# Side-chain swaps in a nanobody against a peptidase M23 domain-containing protein

The target was a peptidase M23 domain-containing protein from Pseudomonadota.

Target sequence: MALAPAVPDGAFASLRGQMRAPVSGKIAARFGAKRGQAKWKGMFIQAAEGADVRAVAGGRVVFANWMRGFGNLVIVDHGSQYLSIYGNNHALLKHAGDAVKAGDTIASAGSTGGNEESGLYFELRHLGRAFDPASWIKF

Starting nanobody, numbered sequentially rather than by an antibody scheme: EVQLVESGGGLVQPGRSLTLSCAASGFLFFLYRVGWYRQAPGKQRELVAAIEDGTTNYADSVKGRFTISRDNAKNSIYLQMNSLRPEDTALYYCAAIYNGFTLPTYWGQGTQVTVSS

The predicted pose of the binder on its target:
Amino acid sequence: MALAPAVPDGAFASLRGQMRAPVSGKIAARFGAKRGQAKWKGMFIQAAEGADVRAVAGGRVVFANWMRGFGNLVIVDHGSQYLSIYGNNHALLKHAGDAVKAGDTIASAGSTGGNEESGLYFELRHLGRAFDPASWIKF
Amino acid sequence: EVQLVESGGGLVQPGRSLTLSCAASGFLFFLYRVGWYRQAPGKQRELVAAIEDGTTNYADSVKGRFTISRDNAKNSIYLQMNSLRPEDTALYYCAAIYNGFTLPTYWGQGTQVTVSS
Repeated sequence: MALAPAVPDGAFASLRGQMRAPVSGKIAARFGAKRGQAKWKGMFIQAAEGADVRAVAGGRVVFANWMRGFGNLVIVDHGSQYLSIYGNNHALLKHAGDAVKAGDTIASAGSTGGNEESGLYFELRHLGRAFDPASWIKF
Repeated sequence: EVQLVESGGGLVQPGRSLTLSCAASGFLFFLYRVGWYRQAPGKQRELVAAIEDGTTNYADSVKGRFTISRDNAKNSIYLQMNSLRPEDTALYYCAAIYNGFTLPTYWGQGTQVTVSS
């Protein structure tokens, strides 16, 4: 297998309630809030353009490119089927395949996702399902 | 380039079955709510079935007869249609909608299902 070793089971799950926010800022939109015909699958954290966006846990970058509707987008695989998703970025500092540690700077916040506000779109998934990051983050 | 390509439509007799397939490419498929919609002549397009995060939703008129599924590894969406009725006759569209950020709904071109005796 060409991929890096998986993160140990339970390592990401242990971050519940203790996770550092991926960017300094304030929550401007919450998971589950209604937006048009849809509901938010993540949160939007308002932050200054250029603010450091950091990986919330160790893992491997599985996507790092522009994507229509997300802007400049990074996805990190943390093992045990956990993913973190970082959109709206100004710049990306990692490439697909890169290993990261918790706290590594992976992007800078921006306004590339079709939002008028500068900040970070942040989403967490487990077993393919999005879940509310707010209950995991210690602000 | 985003593509959603339907297949499996056709002419069938009432009471028979069809399986519709939709092949997706050009987007991060696993992040999307996906579904099947249909439009009969002179009617508005209506939801038939959707699947999001493992949760399915069906129009009342198809519950118990139709089953939606998805295969994220194959970027594919399926609709098993059993016990077909003449009122199921319509152009069936595959659709993908992202609920976490502002994006347009992606639509396929449609596949015709005709149920007639």

All structures and outcomes described here came from computation, and none was measured experimentally.

## CDR3 and the target's basic residues

The first variant changed binder Phe101 to Tyr. The phenylalanine had rested against target Trp40, Gly69, Phe70, Asn88, Gly113, Asn115 and Tyr121. Put simply, the binder was predicted to stick about as before, and the starting design remained the current lead. Tyr101 made no lasting contact, but the pose shifted, and new hydrogen bonds from binder Phe30 and Tyr32 may have compensated.

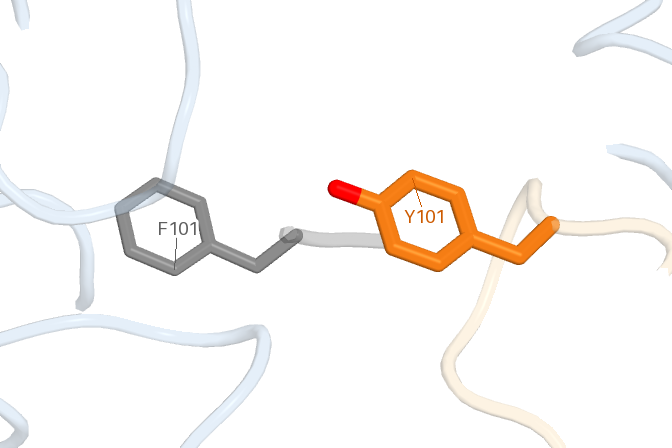
Phe101 to Tyr, with the old binder superimposed on the new pose, the old side chain gray and the new one orange; target residues, otherwise blue, are too distant to appear. The close-ups each come from a single predicted structure, whose polar contacts are dashed; the description keeps to bonds found in a majority of the models.

The next variant combined Leu28 to Gly, Phe30 to Arg, Asp53 to Asn and Asn99 to Phe. On the target, Leu28 had touched Phe63 and Met67, Phe30 had touched Leu83, Asp53 had paired with Lys41 and Arg125, and Asn99 had met Ala38. Versus the current lead, this was predicted to be the weaker binder. No reliable pose emerged, although stripping hydrophobic side chains from CDR1 plausibly contributed.

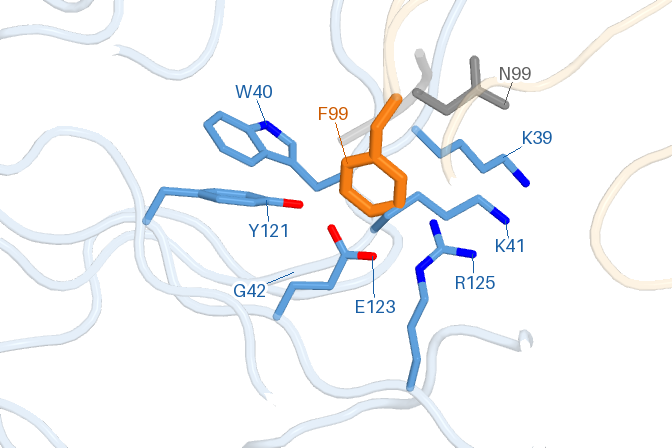
Asn99 to Phe, superimposed on the earlier pose near target Lys39, Trp40, Lys41 and Tyr121.

Binder Asp53 to Trp was then tried alone, replacing a residue that formed salt bridges with target Lys41 and Arg125 and also contacted Arg129. Against the current lead, it lost on predicted binding. The complex could not be modelled with confidence, but a bulky indole may have fitted this polar site poorly.

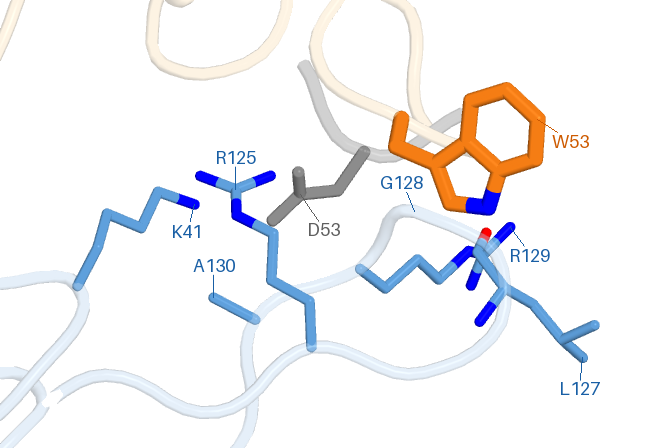
Asp53 to Trp, superimposed on the earlier pose near target Lys41, Arg125 and Arg129.

Another variant joined Arg33 to Asp, Asp53 to Asn, Phe101 to Val and Tyr106 to Phe. Arg33 had lacked a stable partner, Asp53 had paired with target Lys41 and Arg125, Phe101 had lain against target Phe70 and Tyr121, and Tyr106 had grazed target Arg68. The combination seemed to help predicted binding greatly, and it became the current lead.

Asp33 now formed a salt bridge with target Lys41, replacing those from binder positions 52 and 53. Asn53 hydrogen-bonded to the backbone of target Ala130, and Phe106 settled against target Arg68. Val101 retained much of the former packing, while its backbone bonded to target Arg35 and Gly69. Better charge matching and a closer approach of CDR3 were plausible causes, but no swap could be credited individually.

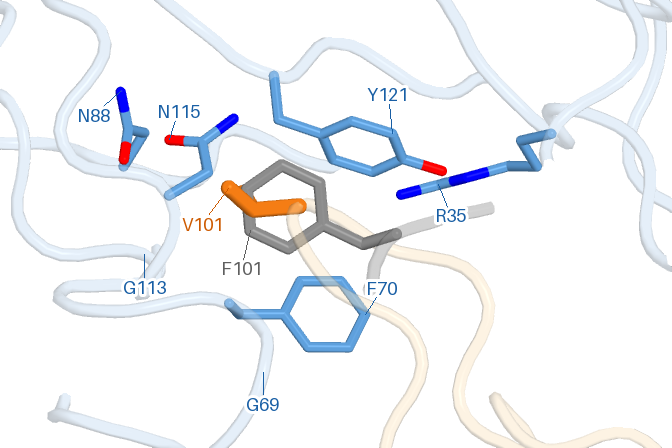
Phe101 to Val among target Arg35, Gly69, Phe70, Asn88 and Tyr121.

## The surfaces around target Gly69 and Lys41

On this background, Gly54 to Pro, Tyr98 to Arg, Gly100 to Ala and Val101 to Pro were made together. The backbone of Gly54 had bonded to target Arg129, and those of Gly100 and Val101 to target Arg35, while Tyr98 had lain along target Arg68, Gly69 and Phe70. Once these swaps were in place, the binder was predicted to hold far more loosely. Arg98 still reached target Gly69 and Phe70, and Pro101 met target Arg35 and Trp40, but binder positions 54 and 100 to 102 lost their backbone hydrogen bonds. Proline, which is rigid and lacks an amide hydrogen, may have distorted both loops.

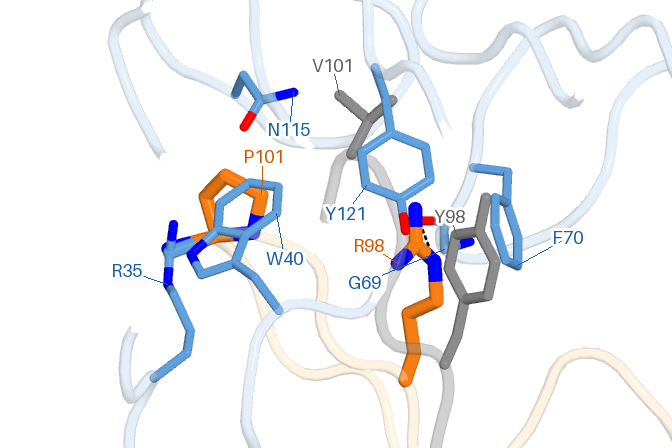
Val101 to Pro and Tyr98 to Arg near target Arg35, Trp40, Gly69 and Phe70, with the old binder superimposed on the new pose.

Binder Asp33 to Trp altered the salt-bridge partner of target Lys41. Put simply, the swap was expected to make the binder stick less tightly. Trp33 leaned against target Lys41 and Arg125, but this packing apparently could not replace a complementary charge.

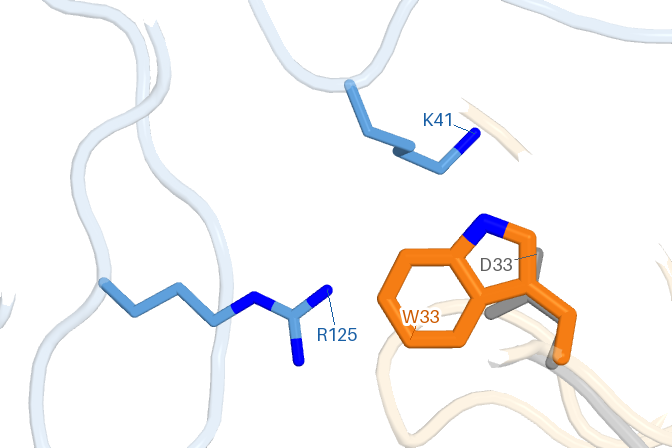
Asp33 to Trp beside target Lys41 and Arg125.

The following variant carried Asn53 to Asp, Val101 to Phe, Thr102 to Gly and Leu103 to Asp. Asn53 had bonded to target Ala130, Val101 and Thr102 to target Gly69, and Leu103 had touched target Arg35 and Ala38. Against the current lead, it lost on computed binding. Asp53 and Asp103 formed salt bridges with target Lys41 and Arg68, respectively, and Phe101 packed around target Phe70. The backbone bonds to Gly69 disappeared, however, which may have outweighed those gains.

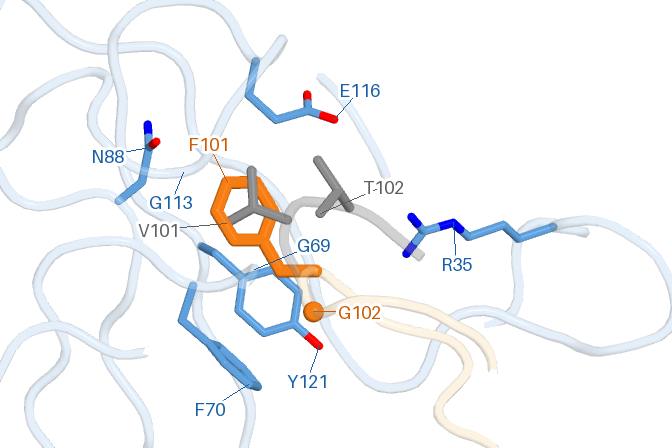
Val101 to Phe and Thr102 to Gly near target Arg35, Gly69, Phe70 and Tyr121.

## Hydrophobic contacts of CDR1 and CDR3

Leu28 to Glu, Asn53 to Asp, Tyr98 to Asp and Val101 to Leu came next. Leu28 had covered target Phe63 and Met67, Asn53 had touched target Lys41 and Ala130, and both Tyr98 and Val101 had met target Phe70. Versus the current lead, this variant was modelled as much the weaker binder. It yielded no dependable pose, so the cost of placing carboxylates against nonpolar surfaces remained only a possible explanation.

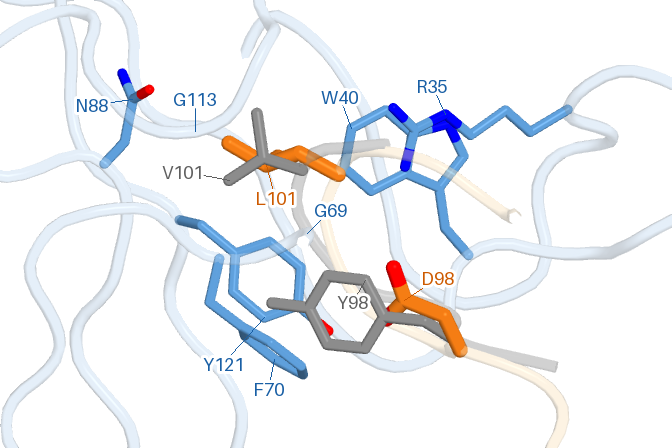
Val101 to Leu and Tyr98 to Asp, with target Arg35, Trp40, Phe70 and Tyr121.

A further variant grouped Phe30 to Ile, Leu31 to Arg, Gly54 to Ala and Tyr98 to Glu. Phe30 had contacted target Leu83, Leu31 and Tyr98 had contacted target Phe70, and Gly54 had bonded to target Arg129. Together the swaps seemed to hurt predicted binding severely. The binder's placement was again uncertain, though charged side chains probably suited the surroundings of Phe70 badly.

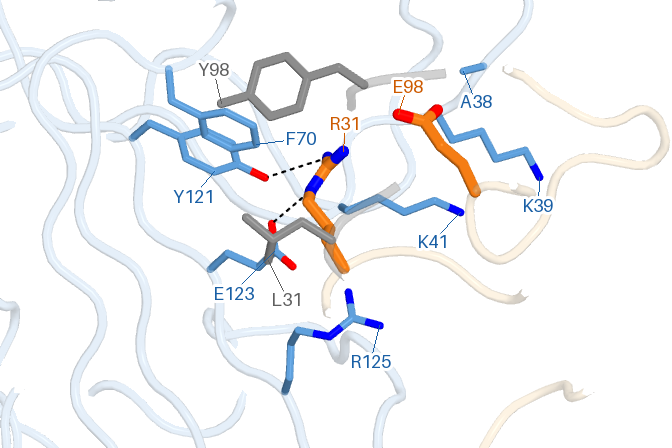
Leu31 to Arg and Tyr98 to Glu, with target Lys41, Phe70, Glu123 and Arg125.

## Along CDR3 and the neighbouring CDR1

Binder Thr102 to Ser changed a residue that touched target Gly114 and Asn115 and bonded, backbone to backbone, with Gly69. Once serine was in place, the binder was predicted to hold about as before, and threonine was retained. Ser102 preserved the Gly69 bond and added another to the backbone of target Gly113, suggesting that the methyl group mattered little.

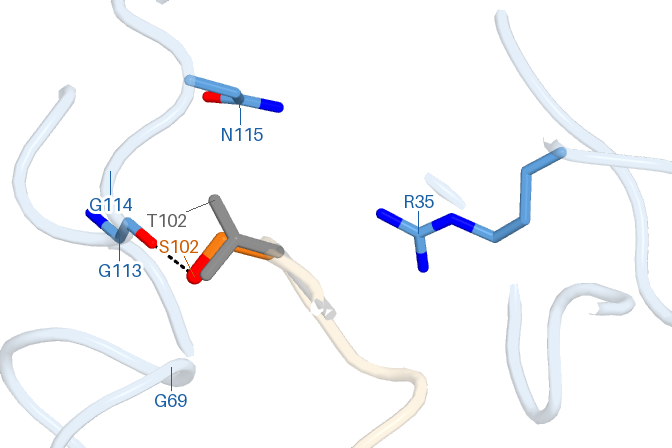
Thr102 to Ser beside target Gly69, Gly113, Gly114 and Asn115.

Binder Leu103 to Ala shortened a side chain lying on target Arg35 and Ala38. Put simply, predicted binding stayed much the same, and the current lead kept its leucine. Ala103 only brushed those residues, so this packing probably contributed little.

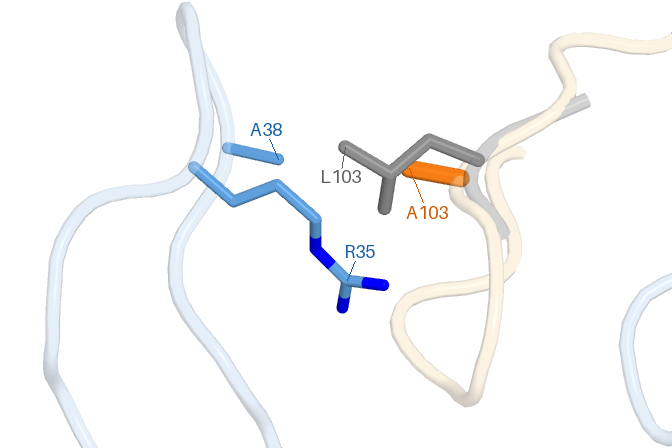
Leu103 to Ala beside target Arg35 and Ala38.

Binder Pro104 to Lys replaced a ring that rested on target Gly69. Versus the current lead, this variant was predicted to be the stronger binder, and it was carried forward. Lys104 itself found no consistent partner. Elsewhere, binder Leu31 gained contacts with target Lys41 and Ile75, and Tyr32 with target Met67, while Tyr98 left target Phe70. Removing the proline may have let the loops resettle, an indirect effect.

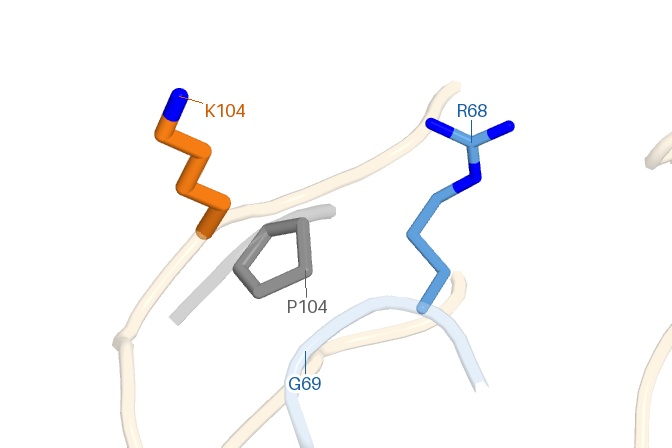
Pro104 to Lys near target Arg68 and Gly69.

Binder Val101 to Ala trimmed the side chain contacting target Phe70, Asn88, Gly113 and Tyr121. Against the current lead, it roughly tied on predicted binding, and valine stayed. Ala101 packed less extensively, but its backbone still bonded to target Arg35 and Gly69 and now also to Asn115, which may have offset the loss.

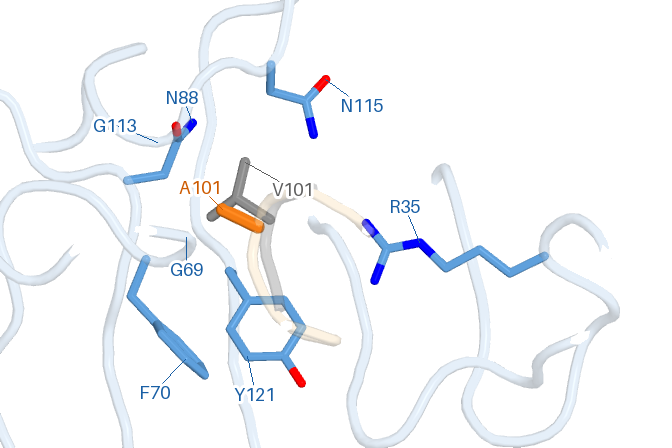
Val101 to Ala among target Arg35, Gly69, Phe70, Gly113 and Asn115.

Binder Tyr98 to Ser removed a ring that by then lay only against target Arg68. The swap seemed to help predicted binding, and this variant became the current lead. Ser98 scarcely reached target Arg68 and Gly69, so the contacts did not explain the gain.

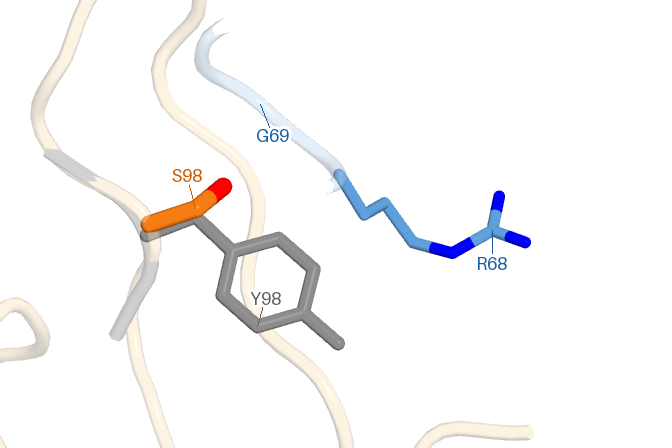
Tyr98 to Ser near target Arg68 and Gly69.

Phe27 to Asn, Tyr32 to Trp, Asp33 to Lys and Gly100 to Ser were then combined. Phe27 had skimmed target Met67, and Tyr32 had engaged target Met67, Arg68 and Phe70. Asp33 had paired with target Lys41, and Gly100 had bonded to target Arg35. Once these swaps were made, the binder was predicted to hold far more loosely, and the current lead stood.

Asn27 met target Phe63, and Ser100 gained contacts with target Gly69, Phe70 and Tyr121. However, Trp32 gave up the tyrosine's packing, Lys33 lost the salt bridge, and Thr102 lost its bond to Gly69. Charge reversal beside target Lys41 was a likely contributor, although it was not tested alone.

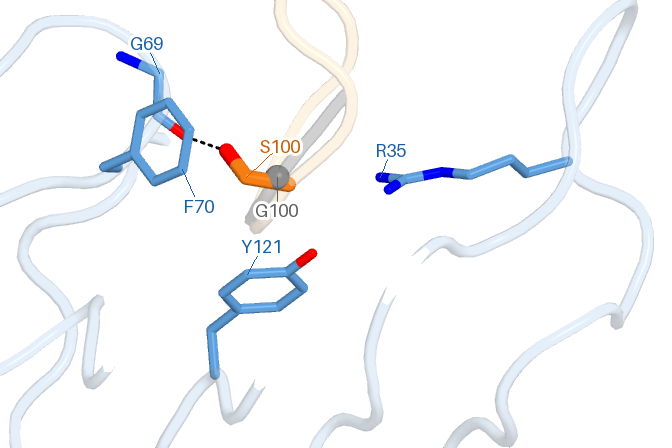
Gly100 to Ser among target Arg35, Gly69, Phe70 and Tyr121.

## The interface as a whole

The best design overall carried Arg33 to Asp, Asp53 to Asn, Tyr98 to Ser, Phe101 to Val, Pro104 to Lys and Tyr106 to Phe. It was predicted to bind far better than the start, with a confidently modelled interface.

Final sequence: EVQLVESGGGLVQPGRSLTLSCAASGFLFFLYDVGWYRQAPGKQRELVAAIENGTTNYADSVKGRFTISRDNAKNSIYLQMNSLRPEDTALYYCAAISNGVTLKTFWGQGTQVTVSS

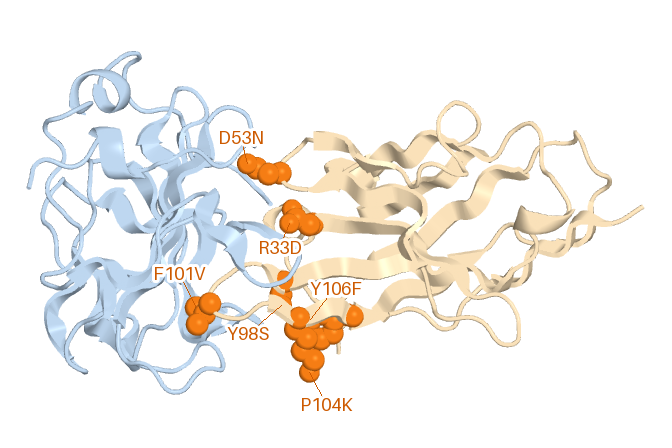
The final complex, with the target pale blue, the binder pale orange and side chains differing from the start as orange spheres.

The predictions favored hydrophobic or aromatic side chains at binder positions 28 and 30 to 32, covering target Phe63, Met67, Phe70, Ile75 and Leu83. They also favored aspartate at 33, opposite target Lys41. In CDR2, the best design used Asn53 and Gly54 to hydrogen-bond with target Ala130 and Arg129.

In CDR3, the favored arrangement bonded the backbone of positions 100 to 102 to target Arg35 and Gly69. Small side chains sufficed there: glycine at 100, valine or alanine at 101, and threonine or serine at 102. Position 103 tolerated shortening, while serine at 98 and lysine at 104 were preferred despite little direct contact.

The predictions disfavored tryptophan at 33 or 53. With less certainty, because the swaps came in groups, they also argued against a positive charge at 33, charges at 28, 30, 31 or 98, and proline at 54 or 101.